Client: The target is a thioredoxin-like protein from Pseudonocardiaceae: MLEIYVSPGCVGCRRASAYADALRQHRPDQPVRVIDLATHQGPLPDGVIGTPTYRLGGRIISLGNPAWEELLDTLDNRLNRVHDA

The starting design is a 92-residue minibinder: MSLSEALKEIIRIIEEAKKTGSKSKAVREVKKVLIENKEAFPIDEEIVEKLKKAKTIKELRRVIHEANQKVEDSEEVIKAYAEILAKLRALQ

The two are predicted to dock like this:
């Protein structure tokens, strides 16, 4: 699960939302959640100190937007399965 | 001339190249669509000059990556570049 934390008026959060949309189109087997701090209820995970923040499998992989190709490399290197077969 | 139409044409070009194996033709045609529609993204002159010089998929991806990084606030344009890059990555 890739989580992308965003907030209203956040510098770079439009880019983060665009990347989430592009991933949903090109990587449908990679689950992606966009979590808006304005509507999120409950505690934030450790390390979510600003937006955008990218969290993969419980680990912070980027504070701020990564380069698109670096994000794709990270997803490919995790060898994550989208579902239990 | 629209961004949406340019994106659709670029994706069509890349998908054809996957079938034919002609990467150099894809590079030439994708560059042409980008340059011809530079006002729809927009694409500044620095990137246009780099596009003209790109001859390989790797070089083309690098220039498009630079163009994507320069986009400030258009979610639609950022998504378009990201989609093109993902398709080019799969072609290589």
């Amino acid at each position: 699960m890739l989580e992308i934390y965003v907030s209203p008026g956040c510098v770079g959060c439009r880019r983060a939302s665009a990347y989430a949309d592009a991933l949903r189109q090109h990587r449908p087997d990679q689950p992606v959640r966009v979590i808006d701090l304005a509507t999120h209820q409950g505690p934030l995970p450790d390390g979510v100190i600003g937006t955008p923040t990218y969290r993969l499998g419980g680990r912070i992989i980027s504070l701020g937007n990564p380069a698109w190709e670096e994000l794709l490399d990270t997803l490919d290197n995790r060898l994550n399965r989208v579902h239990d077969a | 001339m629209s961004l949406s139409e340019a994106l659709k044409e670029i994706i069509r070009i890349i998908e054809e190249a996957k079938k034919t194996g002609s990467k150099s033709k894809a590079v030439r045609e994708v560059k042409k669509v980008l340059i011809e529609n530079k006002e729809a993204f927009p694409i500044d002159e620095e990137i246009v000059e780099k596009l003209k010089k790109a001859k390989t998929i790797k070089e083309l991806r690098r220039v498009i990556h630079e163009a994507n990084q320069k986009v400030e606030d258009s979610e639609e344009v950022i998504k378009a570049y990201a989609e093109i890059l993902a398709k080019l990555r799969a072609l290589q």

Where do they meet?

Consultant: Mainly along the binder's fifth helix, which lies across target Ala18, Tyr19, Ala22, His26, Trp68 and Leu72. Target Arg14 and Arg15 flank this patch, as do the acidic Glu69, Asp73 and Asp76. Every structure and binding outcome here is computed, not measured.

Client: What does R89L do in the first round?

Consultant: It is predicted to be severely damaging. Binder Arg89 forms salt bridges with target Asp73 and Asp76 and rests against Leu72. With leucine, no reliable complex emerges, probably because a nonpolar side chain cannot pair with those acids.

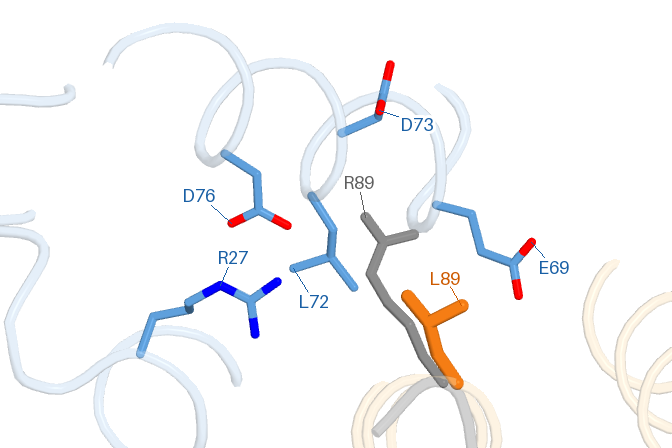
R89L near target Arg27, Glu69, Leu72, Asp73 and Asp76, with the old side chain gray, the new one orange and target residues blue. The close-ups each come from a single predicted structure, whose polar contacts are dashed; only those that persist from model to model count as bonds in the text.

Client: And E83I?

Consultant: This replacement is predicted to improve binding and gives us the current lead. Binder Glu83 touches target Ala22; isoleucine reaches Gln25 too, and its hydrocarbon may suit the alanine's methyl group better. Meanwhile, binder His65 loosens from target Ala67, and binder Asn68 loses its hydrogen bond to target Tyr19.

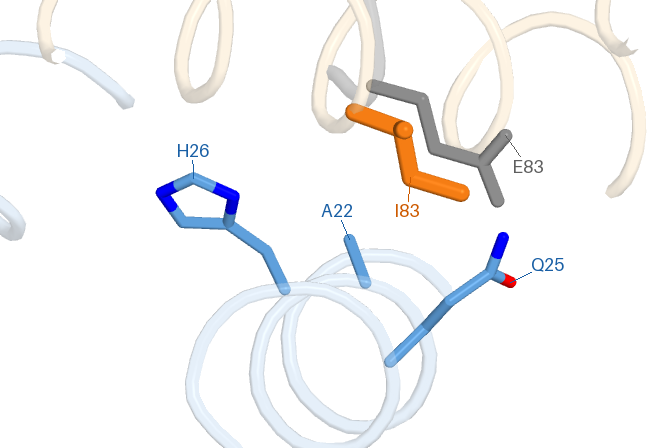
E83I beside target Ala22, Gln25 and His26.

Client: What about R61E/K79A?

Consultant: The pair is predicted to impair binding. Binder position 61 loses its salt bridge to target Glu69. Binder Lys79 lies along target Ala18, Asp21 and Ala22, whereas alanine reaches only Ala18. Either loss could matter.

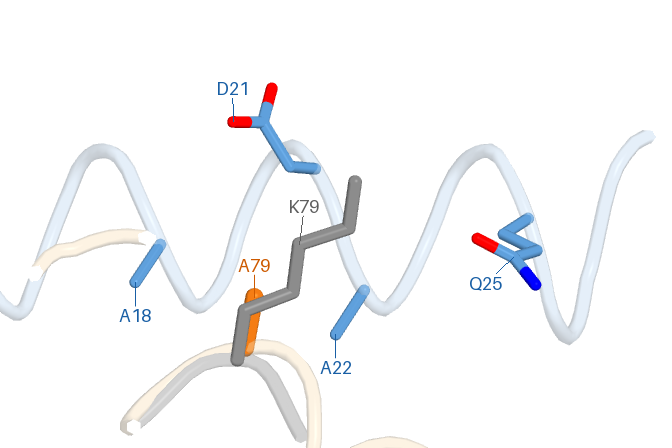
K79A with target Ala18, Asp21, Ala22 and Gln25.

Client: How does R61H/R89Y fare?

Consultant: It is predicted to be damaging. Binder His61 hydrogen-bonds to target Glu69 in place of a salt bridge. Binder Tyr89 still touches target Leu72 but lacks arginine's bridges to Glu69, Asp73 and Asp76 in the current lead, a plausible cost that this pair cannot isolate.

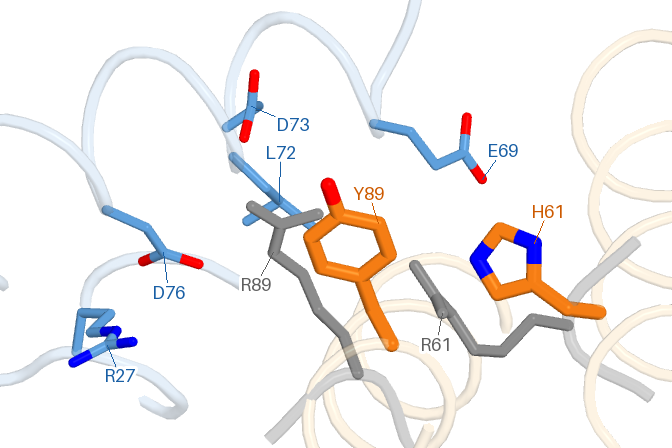
R61H/R89Y with target Arg27, Glu69, Leu72, Asp73 and Asp76.

Client: And the charge reversal E39K?

Consultant: It is predicted to be tolerated, with essentially no change, and is not kept. Neither side chain at this position in the binder's second helix makes lasting contact with the target.

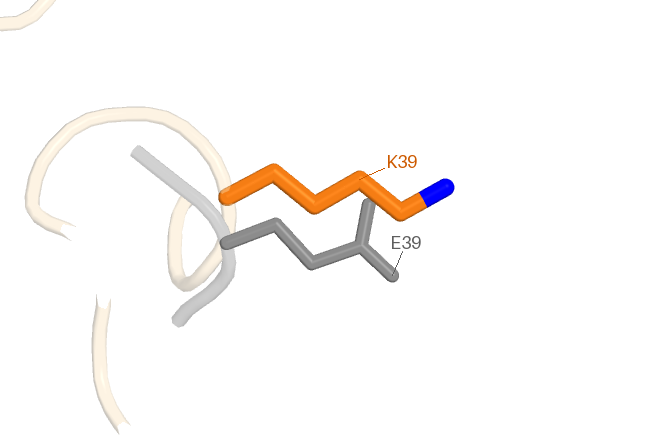
E39K, with no target residue near enough to draw.

Client: What happens with E75Y/A82S/A86S?

Consultant: Together they are predicted to impair binding. Binder Tyr75 hydrogen-bonds to target Asp21, where glutamate sat beside a like charge, and binder Ser86 hydrogen-bonds to target Trp68. But binder position 82 loses target Tyr19, and binder Ile83 loses target Gln25. Burying polar serines may cost more than the new bonds repay.

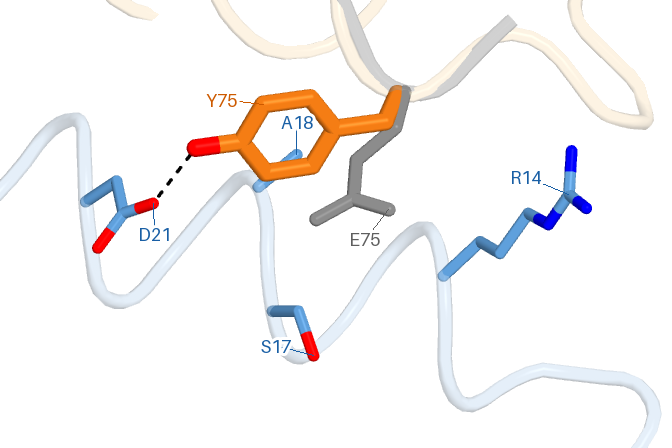
E75Y beside target Arg14, Ser17, Ala18 and Asp21.

Client: And I78V/I83K?

Consultant: This round is predicted to be very damaging, leaving no dependable docking. In the current lead, binder Ile78 nestles against target Arg15, Ala18 and Tyr19, and binder Ile83 against target Ala22 and Gln25. Shortening one and charging the other may undermine that packing.

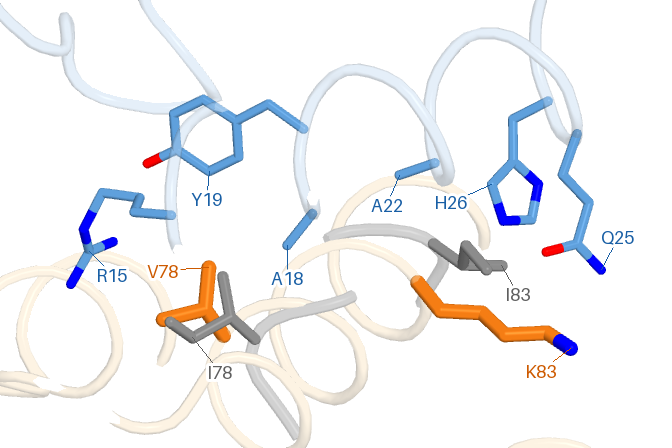
I78V/I83K with target Arg15, Ala18, Tyr19, Ala22, Gln25 and His26.

Client: What about V71A/A82Q/R89K?

Consultant: These are predicted to impair binding greatly, and the binder's placement becomes uncertain. Binder Val71 bonds to target Arg15 through its backbone, which alanine could also do. Likelier problems are glutamine crowding target Tyr19 and Trp68, or lysine failing to span the acids as arginine's broad tip does.

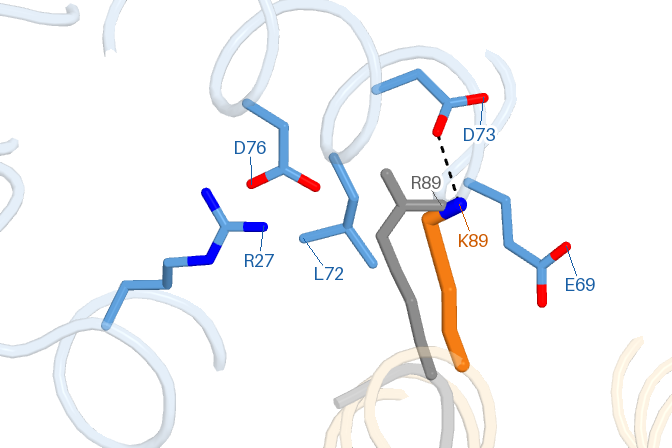
R89K near target Arg27, Glu69, Leu72, Asp73 and Asp76.

Client: What does R61S do alone?

Consultant: It is predicted to be tolerated, leaving binding about level and the current lead unchanged. Serine gives up binder Arg61's salt bridge to target Glu69, so that bridge appears dispensable.

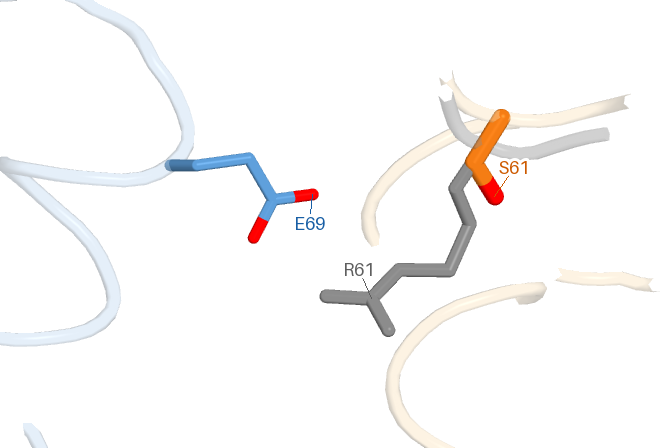
R61S with target Glu69.

Client: And E75G/I78Q/A82F?

Consultant: The combination is predicted to be highly damaging, with no convincing bound arrangement. The original binder residues cover target Arg14, Arg15, Ala18, Tyr19 and Trp68. Glycine can loosen a helix, glutamine adds polarity and phenylalanine adds bulk; any could contribute.

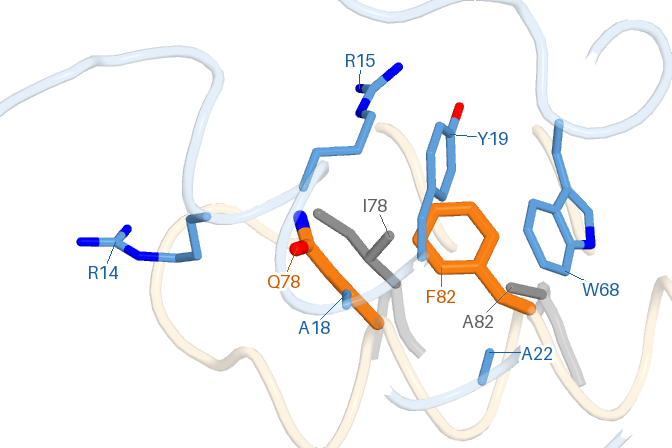
I78Q/A82F with target Arg14, Arg15, Ala18, Tyr19, Ala22 and Trp68.

Client: How about A82N by itself?

Consultant: It is predicted to impair binding sharply. Binder Asn82 retains alanine's contacts with target Tyr19 and Trp68, including the backbone hydrogen bond to Trp68, but binder Ile78 parts from Tyr19. That modest shift hardly explains the large drop; perhaps a polar amide sits poorly against these rings.

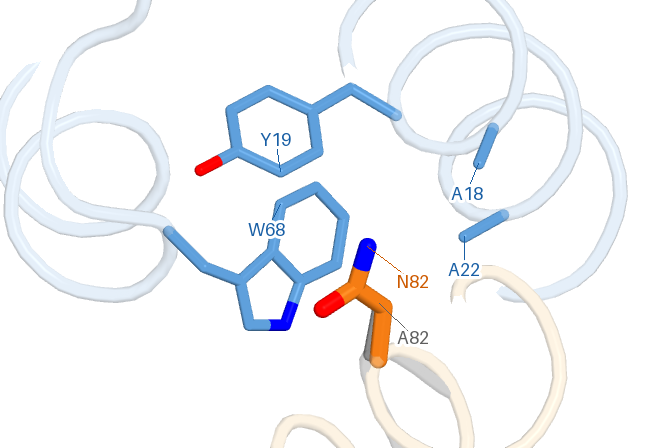
A82N among target Ala18, Tyr19, Ala22 and Trp68.

Client: And R61A/E75H/A82I?

Consultant: This set is predicted to be strongly damaging and yields no trustworthy complex. Losing binder Arg61's bridge is tolerated with serine, so suspicion falls on branched isoleucine against target Tyr19 and Trp68, or histidine replacing glutamate beside target Arg14 and Ala18.

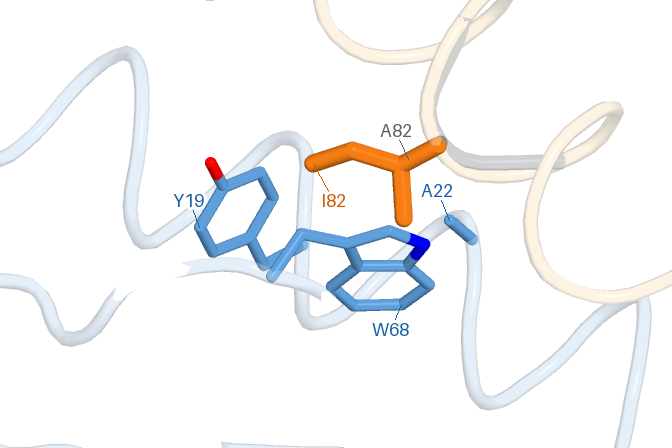
A82I, laid onto the earlier design's pose, with target Tyr19, Ala22 and Trp68.

Client: What comes of V71R/A90Y?

Consultant: It is predicted to impair binding. Binder position 71 keeps its backbone bond to target Arg15, binder Glu72 gains a salt bridge to that arginine, and binder Tyr90 leans on target His26, which alanine only grazes. These contacts don't explain the decline.

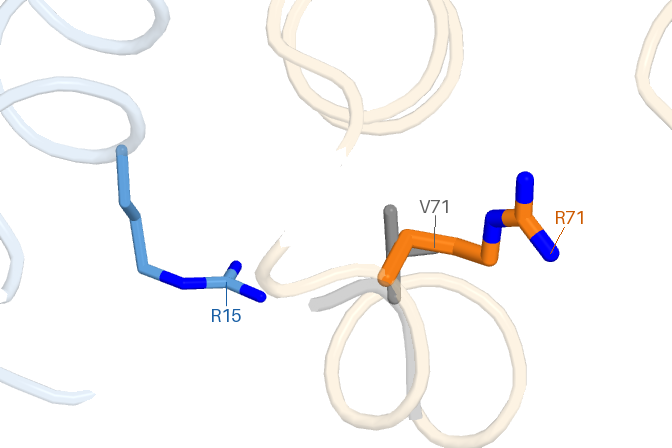
V71R beside target Arg15.

Client: And E75R/A82F/L85A?

Consultant: The trio is predicted to be damaging. Binder Arg75 turns a like-charge encounter with target Asp21 into a salt bridge, and binder Phe82 reaches beyond target Tyr19 and Trp68 to Ala22, Leu23 and Leu72. Binder Ala85 still touches Trp68 and may leave room for the ring. Evidently, extra contacts need not mean a better fit.

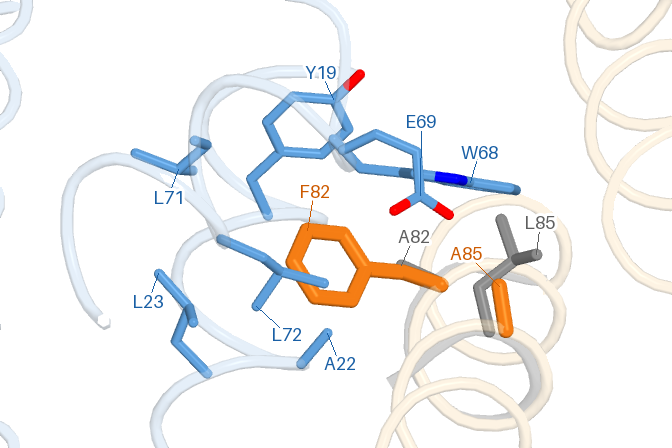
A82F/L85A with target Tyr19, Ala22, Leu23, Trp68 and Leu72.

Client: What about I83N?

Consultant: Asparagine is predicted to be tolerated, making little difference, so isoleucine stays. Packing against target Ala22 and Gln25 gives way to hydrogen bonds with Gln25 and His26, suggesting that this spot accepts either kind of interaction.

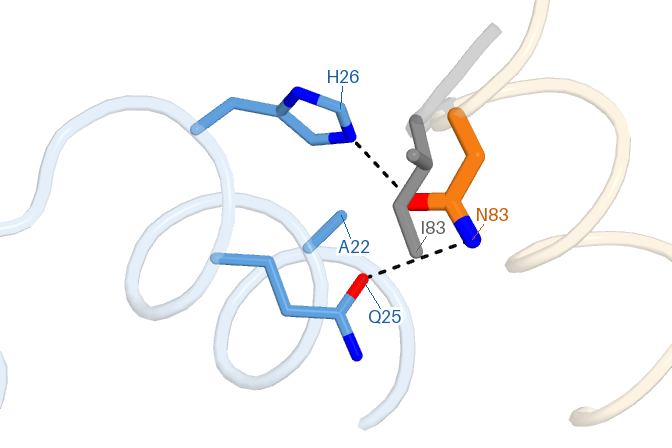
I83N near target Ala22, Gln25 and His26.

Client: How does H65N/S74D/A86L fare?

Consultant: It is predicted to be advantageous and becomes the current lead. Binder Ala86 meets only target His26, whereas leucine reaches Ala22, Arg27, Trp68 and Leu72, plausibly filling a largely nonpolar hollow. Binder Asn65 hydrogen-bonds to the backbone of target Glu69, where histidine merely brushes Ala67. Binder position 74 makes no lasting contact either way. No single replacement can take the credit.

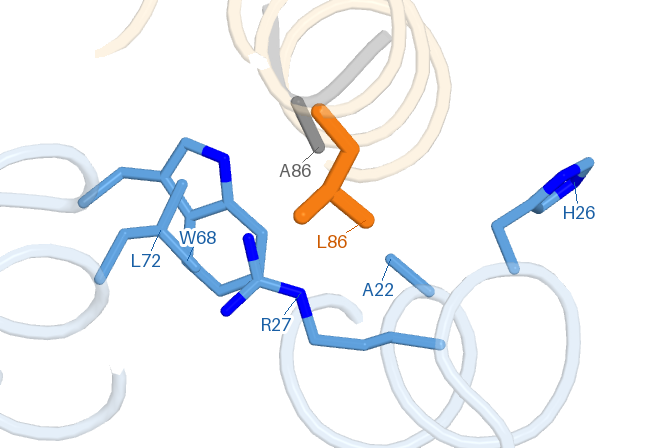
A86L among target Ala22, His26, Arg27, Trp68 and Leu72.

Client: And Q69E/L85A?

Consultant: These are predicted to improve binding, and both are kept. Binder Gln69 rests on target Ala67, while glutamate only skims Ala67 and Arg15. Shortening binder Leu85 leaves faint contact with target Trp68 and Glu69. Binder Asn65 gains a hydrogen bond to target Glu69, and binder Leu86 trades target Ala22 for His26. Attraction to Arg15 or resettling of the helix might help, but the contacts give no clear explanation.

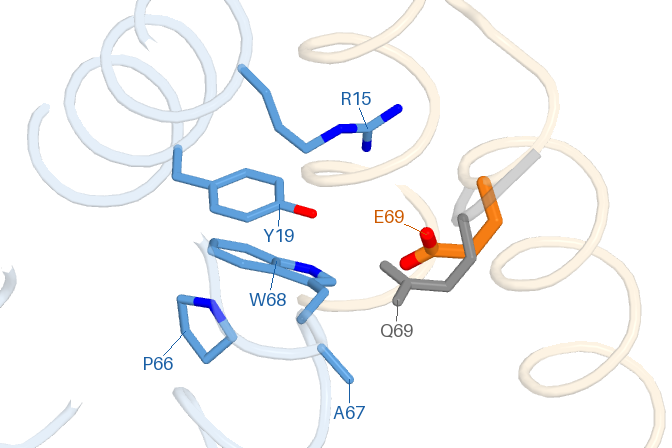
Binder Q69E with target Arg15, Tyr19, Pro66, Ala67 and Trp68.

Client: Which design is best overall?

Consultant: The one carrying H65N/Q69E/S74D/E83I/L85A/A86L. Its predicted binding is far better than the starting design's, and its interface is modelled with confidence.

Its sequence is: MSLSEALKEIIRIIEEAKKTGSKSKAVREVKKVLIENKEAFPIDEEIVEKLKKAKTIKELRRVINEANEKVEDDEEVIKAYAIIALKLRALQ

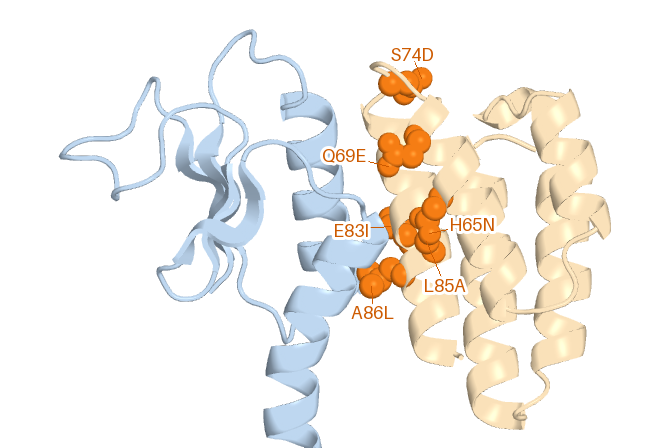
The final complex, with the target pale blue, the binder pale orange and side chains that differ from the start as orange spheres.

Client: So what does this target want from a binder?

Consultant: The predictions favor a helix with a closely fitted nonpolar face. Binder Ile78 covers target Ala18 and Tyr19, little Ala82 sits against target Tyr19 and Trp68, and the larger Leu86 extends toward target Trp68 and Leu72. The support for positions 78 and 86 comes only from combined replacements. At binder position 83, uncharged isoleucine or asparagine suits the surface around target Gln25 and His26.

Polar contacts frame that face. The predictions favor arginine at binder position 89, facing the target's acidic cluster, while binder Asn68, Val71 and Asp73 engage target Arg14 and Arg15. Binder position 61 can give up its salt bridge, and position 85 can be small, at least alongside Q69E.

What they disfavor most clearly is leucine at binder position 89 and asparagine at 82. Every combination that alters binder Ile78, Ala82 or Arg89 also fares worse, even when it adds contacts.